A nanobody against Thermococcus RelE/StbE

The target is the mRNA interferase RelE/StbE from Thermococcus.

Target sequence: MSSGGSWVYKLLFHREVLKDMKKIPPETQLRIKQVLQTLKIAPESIHKKPLKGYDDLFSVRVGDYRIIIEPNHEENIIFVWMISHRGKVYERLKRRKGE

Starting nanobody, numbered sequentially rather than by an antibody scheme: QVQLVESGGGSVQAGGSLRLSCAASGRTVSFRAMAWFRQAPGKERENVAVITWKGGKTYYAESVKGRFTISRDNAKNTVYLQMNSLKPEDTAVYYCAAAEDDDDDDDYDSFWDYWGQGTQVTVSS

The predicted pose of the binder on its target:
Amino acid sequence: MSSGGSWVYKLLFHREVLKDMKKIPPETQLRIKQVLQTLKIAPESIHKKPLKGYDDLFSVRVGDYRIIIEPNHEENIIFVWMISHRGKVYERLKRRKGE
Amino acid sequence: QVQLVESGGGSVQAGGSLRLSCAASGRTVSFRAMAWFRQAPGKERENVAVITWKGGKTYYAESVKGRFTISRDNAKNTVYLQMNSLKPEDTAVYYCAAAEDDDDDDDYDSFWDYWGQGTQVTVSS
């Protein structure tokens, strides 16, 4: 758990997210990393769209890619489920969640 | 098109203060937020402060909270970073970033659209 105040979040990543990132063009990887840095300290400044069919999941858009997150505000944790091309989110998420 | 220009960097002894400025120039653009990032040699760039345009809310990394203050000018598209009680670990290149306010905000990109070239801050013990 990173040392932070009530408005600083710890990011936790599904074990496959590193593989997700490696498949993304390097310039987009950089932008995603910058967005993740902002999510840690100012999550309310990042536009999040509720993910249809899931109560606690949100999609954050970075170009043609989506960062799928599950915020836990009680524990100051944001879990990153996946980073995927917009057209593959639901198919890949079902597999990753064991559905 | 849009250029962000940082100024105010320099060298200072530990415990000192510096004030960074970031001014936007070029075509007229409405921003929804501006931020300061920093990058020390061999480290990843980190977001240290964010200010939103609507509501004027401010956010800080824990490592700078209570020491740094982000603010903006009533004249639009200028942001400042007041850095007090500086420590050697604050030594870094500081970058200004801005996110454009998109008229179509249904599902807009969540990335920083514009970046400055950076200004060096060096804090000696």

Every structure and outcome here is a model's prediction, with nothing measured at the bench.

Round 1 makes F111Q in the binder's CDR3, and the design ranks far higher than the start. The phenylalanine only grazes target V35, whereas the glutamine lies against target R31 and hydrogen bonds to it. An amide can accept a hydrogen bond from arginine, which probably makes it the better partner. Binder D107, D109 and S110 also gain contact with target K49, V62 and I46, respectively. This becomes the current lead.

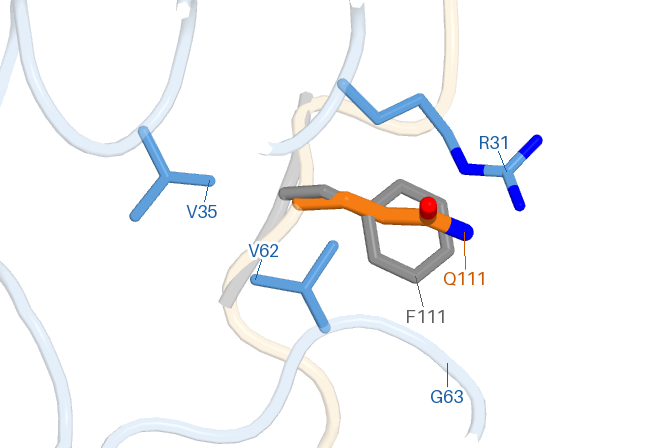
F111Q beside target R31, V35, V62 and G63, with the old side chain gray, the new one orange and target residues blue. The close-ups each come from a single predicted structure, whose polar contacts are dashed; the discussion ignores those that don't recur across predictions.

Round 2 changes the neighboring residue, S110M, and is predicted to bind better. The backbone hydrogen bond to target R61 and the contact with I46 persist, while methionine also reaches target V35, H47 and V60. Its long, flexible side chain seems to fill a largely nonpolar patch that serine cannot span. Binder Y59 gains contact with target S45, and binder W112 with target Q34. S110M is carried forward.

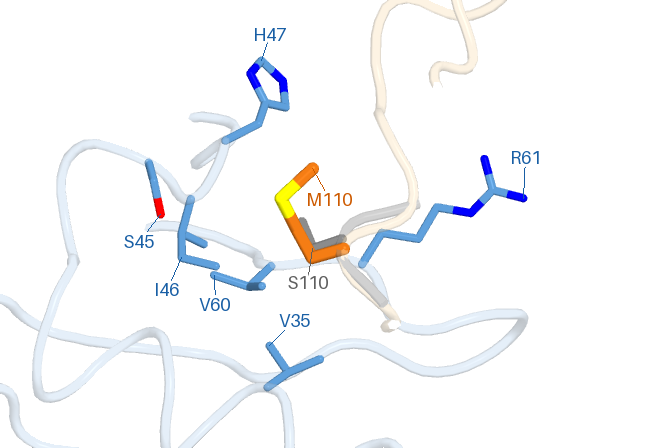
S110M among target V35, S45, I46, H47, V60 and R61.

Round 3 tries A33T in CDR1, and the predicted effect is strongly negative. The alanine has no consistent contact with the target, and the model cannot place the variant reliably, so the contacts offer no explanation. The mutation is dropped.

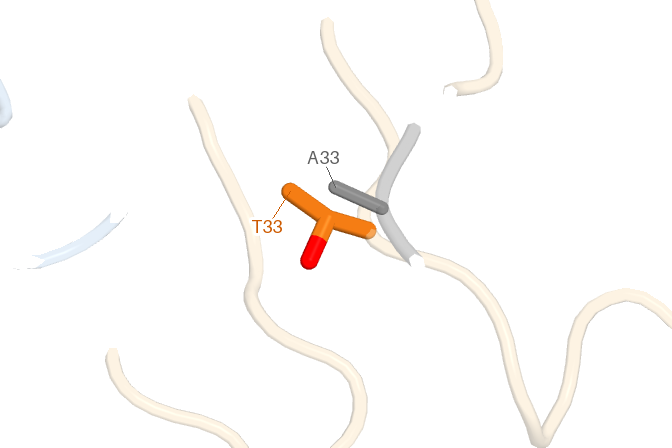
A33T, with no target residue near enough to draw.

Round 4, W112Y in CDR3, ranks far lower than the current lead. Tryptophan rests against target Q34 and hydrogen bonds to T38, both helical residues. Tyrosine can also donate a hydrogen bond, but from a smaller ring with different geometry. With no dependable pose for this variant, the cause of the loss stays open, and the current lead stands.

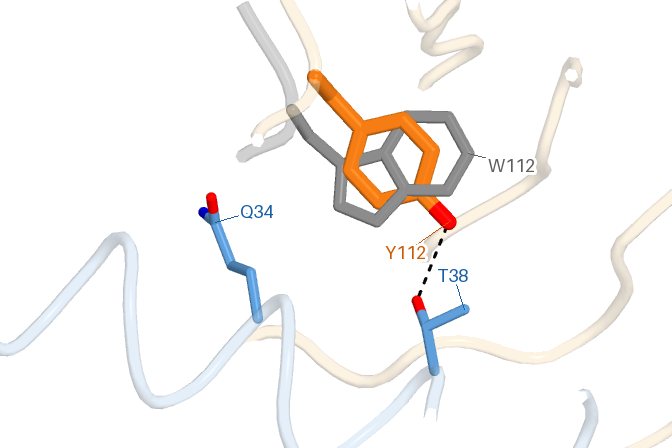
W112Y next to target Q34 and T38.

Round 5 introduces D109T in CDR3, leaving the design less likely to bind, by the model. Aspartate contacts target R61 and V62 and hydrogen bonds to the G63 backbone. Threonine keeps R61 and a backbone bond to G63, but gives up V62 and the negative charge beside the arginine. Elsewhere, contacts from binder N47, Y59 and D106 to target T38, S45 and H47 lapse. Binder R32 reaches target S45 and H47, and the binder's own E44 forms a salt bridge with target K33, apparently without making up the difference. D109 stays.

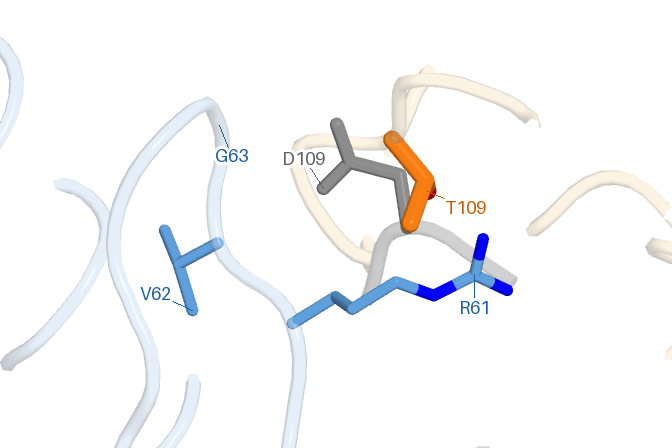
D109T beside target R61, V62 and G63.

Round 6 combines V50Y in CDR2 with D102E, D109Y and W112L in CDR3, and is predicted to bind much worse. In the current lead, V50 touches target A42 and D102 only brushes target R61. The variant has no trustworthy pose. Crowding by the tyrosines or leucine's inability to hydrogen bond to target T38 could contribute, but no single mutation can be blamed. None is kept.

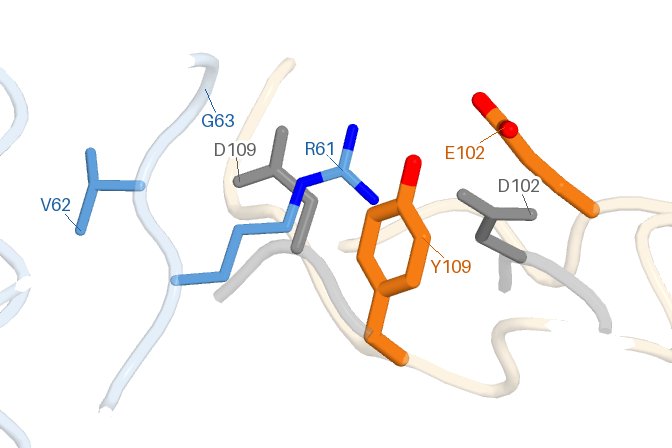
D109Y and D102E laid onto the earlier design's pose, near target R61, V62 and G63.

Round 7 brings together Y59K in CDR2 and D102A, D106N and D109Y in CDR3. The predicted effect is negative. Binder K59 keeps target A42 but trades E44 and S45 for I41. Binder A102 meets target H47, N106 shifts its backbone hydrogen bond from H47 to R61, and Y109 loses target V62. Although binder R32 gains contacts, D107 loses target K49 and its backbone bond to R61. Removing so much negative charge beside a basic surface may be costly, though the mutations are not separated. The set is discarded.

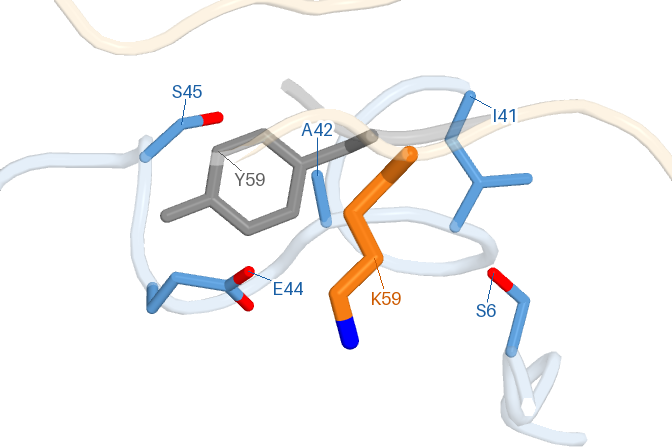
Y59K with target S6, I41, A42, E44 and S45.

Round 8 makes Y59T alone and ranks far lower. Tyrosine spreads across target A42, E44 and S45, while threonine touches I41 and A42, and binder K57 picks up target E44. Lysine at position 59 gives up the same contacts, suggesting that the broad aromatic ring covers this stretch better than either replacement. Y59 is retained.

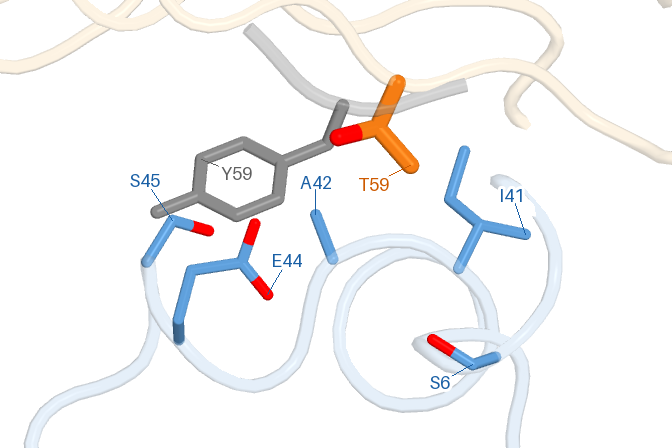
Y59T with target S6, I41, A42, E44 and S45.

Round 9 tests D107Q in CDR3, and the model finds it much less likely to bind. Aspartate lies against target K49 and R61 and forms a salt bridge with R66. Glutamine still touches and hydrogen bonds to R61, but loses K49 and the salt bridge. Binder D106 and M110 also let go of target H47, and D109 of target V62. The charge pair plausibly anchors this whole part of the loop, and D107 stays.

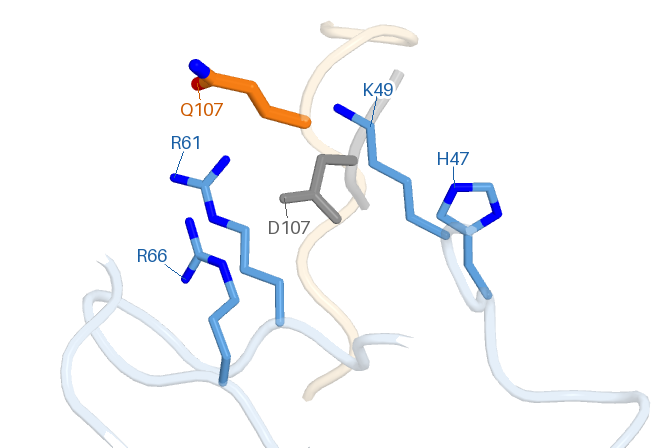
D107Q among target H47, K49, R61 and R66.

Round 10 joins Y59I with the CDR3 mutations D105T, D106S and D107N, for a large negative predicted effect. No reliable complex emerges. D105 has no regular target partner to lose, but the set removes both the ring at binder position 59 and the charge that pairs with target R66. Rounds 8 and 9 make those reasonable suspects, and the current lead is unchanged.

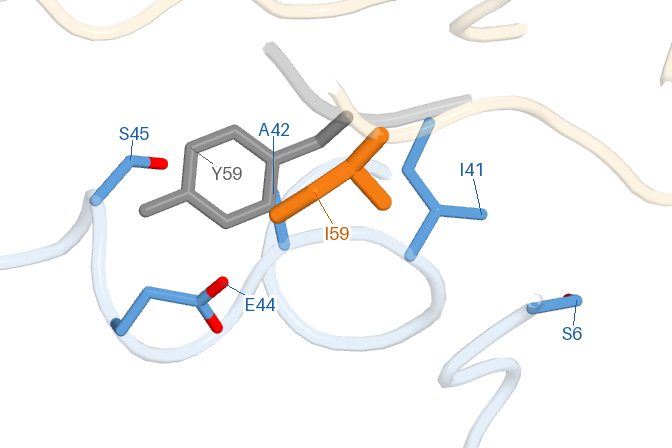
Y59I near target S6, I41, A42, E44 and S45.

Round 11, W112M, is predicted to bind far worse, and the model settles on no clear pose. Methionine is hydrophobic but has neither a flat ring nor a side-chain hydrogen bond donor. Hydrophobicity alone therefore seems insufficient beside the polar target residues Q34 and T38. The mutation is set aside.

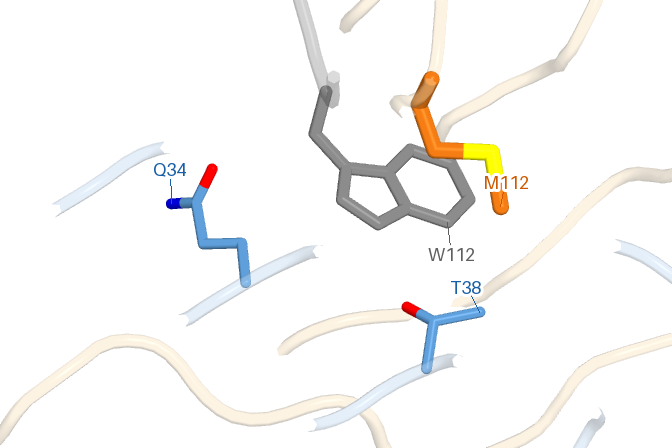
W112M next to target Q34 and T38.

Round 12 applies T52A in CDR2 with D102N, D109E and M110Y, and ranks lower. Binder positions 52 and 102 lose their faint contacts, and E109 retains only a backbone bond to target G63. Y110 leaves methionine's patch and its backbone bond to target R61, lying instead against target R31, V62 and G63. The rigid ring may fit that patch poorly, though it is not tested alone. Binder Y59 gains a hydrogen bond to target E44, while D106 and D107 lose target H47 and K49. Nothing is carried forward.

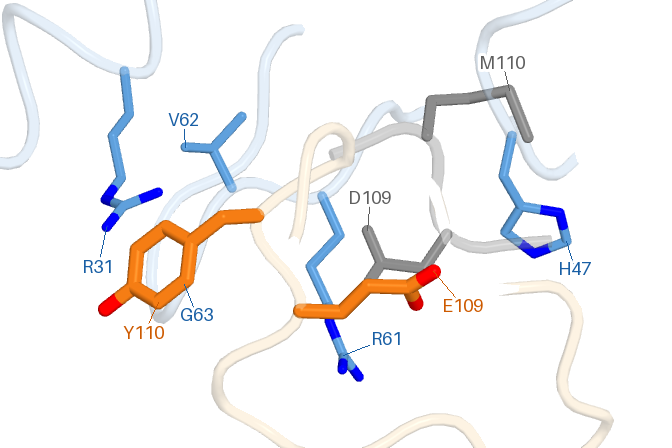
M110Y and D109E, with the old binder laid onto the new pose, near target R31, H47, R61, V62 and G63.

Round 13 makes D109W, and the predicted effect is strongly negative. Tryptophan touches target R61 but loses V62 and the hydrogen bond to G63. Binder Y59, D106 and D107 also lose target S45, H47 and K49, respectively. A bulky, neutral ring here appears to disturb the seating of the surrounding loop, and the current lead holds.

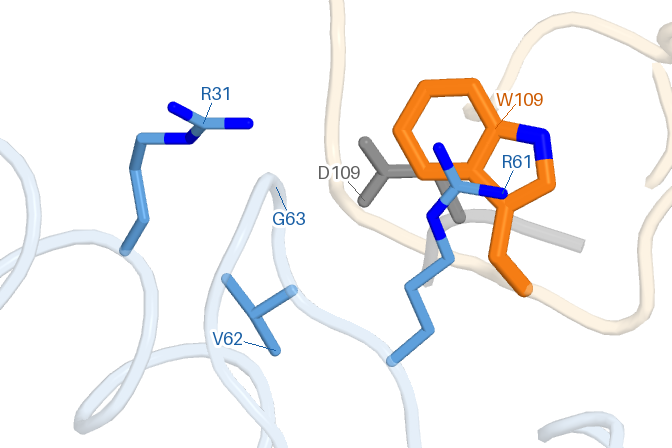
D109W beside target R31, R61, V62 and G63.

Round 14 combines A33T, G55D in CDR2, Y108Q in CDR3 and W112Y. By the model, this design is more likely to bind. Binder T33 and D55 make no lasting target contact, Q108 touches target H47 as the tyrosine did, and Y112 keeps the hydrogen bond to target T38 while giving up Q34. Binder V50 and T52 settle against target I41 and S45, and N47 loses its packing against target T38.

A33T and W112Y each rank far lower alone, so their effects evidently depend on the surrounding sequence. The contacts do not explain the reversal, and no one mutation earns the credit. All four enter the current lead.

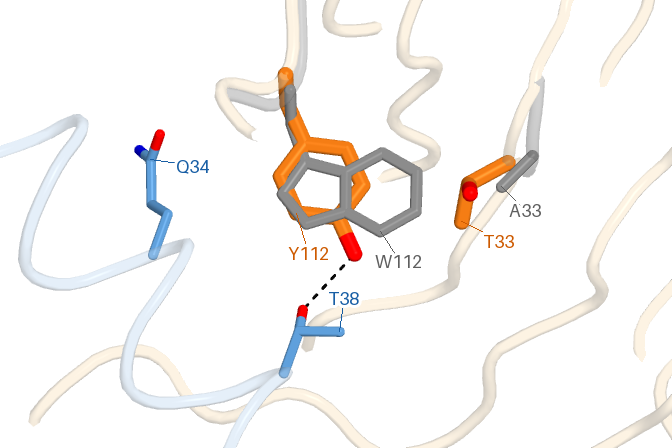
W112Y and A33T, with target Q34 and T38.

Round 15 tries D106E and ranks about level with the current lead. Both residues make the same backbone hydrogen bond to target H47, which probably explains why a longer side chain of the same charge matters little. D106 stays.

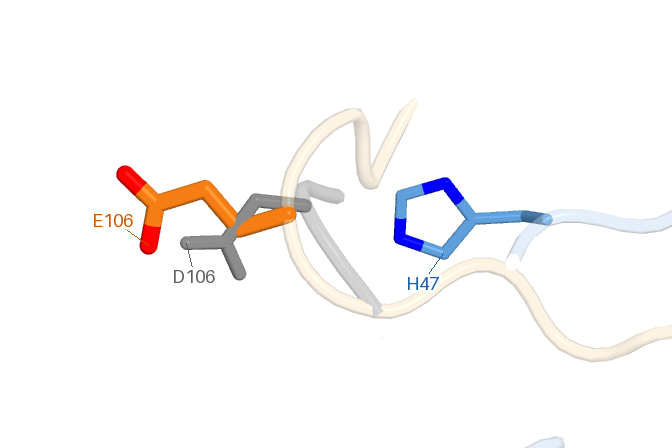
D106E beside target H47.

Round 16 makes Y59R, D106L, D107M and D109M together and is predicted to bind much worse. The model cannot position it with confidence. In the current lead, D107 forms a salt bridge with target R66, and D109 now forms one with target R61. Methionine can supply neither, and the ring against target A42 and E44 is also removed. These losses may add up, and the set is dropped.

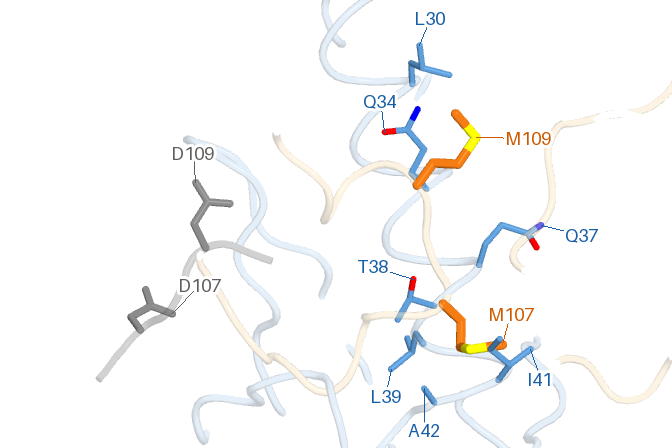
D107M and D109M laid onto the earlier design's pose, with target L30, Q34, Q37, T38, L39, I41 and A42.

Round 17 tests T52V, and the predicted effect is roughly neutral. Valine has nearly the shape of threonine and rests on target S45 just as it does, suggesting that the hydroxyl contributes little here. The current lead keeps T52.

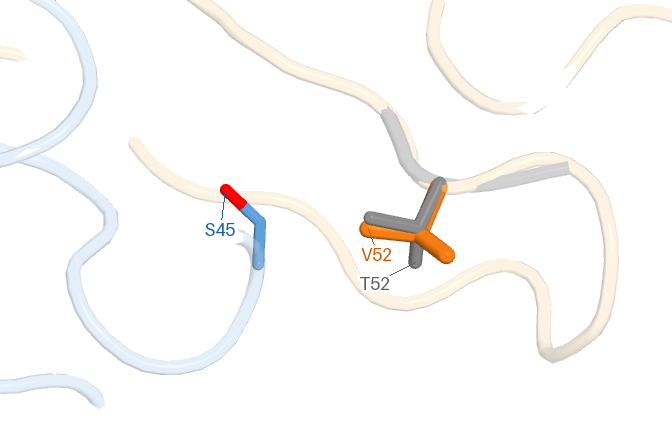
T52V beside target S45.

Round 18, D109E, ranks far lower. Glutamate preserves the salt bridge to target R61 and the hydrogen bond to G63, but loses V62. Its binder neighbor M110 loses target H47 and V60, although binder R32 gains a bond to the target S45 backbone. The extra methylene may shift the loop enough to unseat the methionine, so length appears to matter even with the charge preserved. D109 is retained.

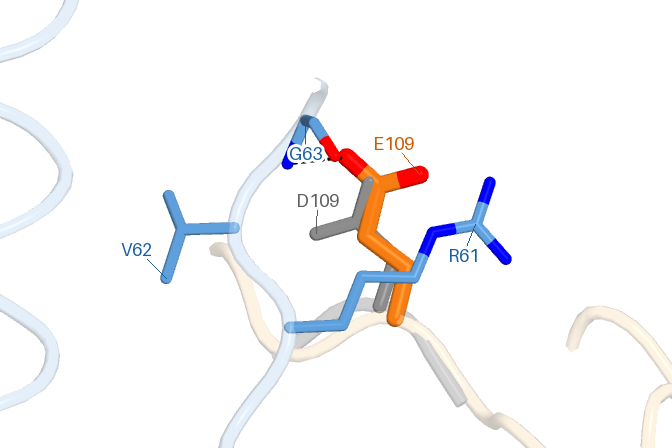
D109E beside target R61, V62 and G63.

The best design overall comes from round 14 and carries A33T, G55D, Y108Q, S110M, F111Q and W112Y. It ranks far higher than the start, and the model is confident in its interface.

Final sequence: QVQLVESGGGSVQAGGSLRLSCAASGRTVSFRTMAWFRQAPGKERENVAVITWKDGKTYYAESVKGRFTISRDNAKNTVYLQMNSLKPEDTAVYYCAAAEDDDDDDDQDMQYDYWGQGTQVTVSS

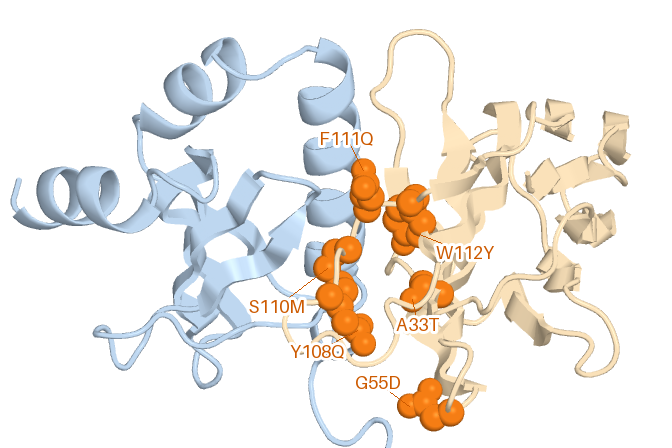
The whole final complex, with the target pale blue, the binder pale orange and side chains that differ from the start as orange spheres.

Against this target, the predictions favor a CDR3 that combines short acidic side chains with a flexible hydrophobic one. Binder D107 and D109 pair with target R66 and R61, M110 fills the patch formed by target V35, I46, H47 and V60, and Q111 offers an amide to target R31. Binder position 112 suits an aromatic residue that can hydrogen bond to target T38, either tryptophan or, with the other round 14 mutations, tyrosine. In CDR2, the model prefers Y59 over target A42 and E44. Binder V50 and framework residues F37, N47 and W115 cover the target from Q34 to A42, though none is varied alone. Binder positions 52 and 106 tolerate conservative changes.

The predictions disfavor neutralizing D107, replacing D109 even with glutamate, and removing the ring at position 59 or 112. They also caution against treating a residue without target contacts as free to change, or assuming that a mutation behaves the same alone and in combination.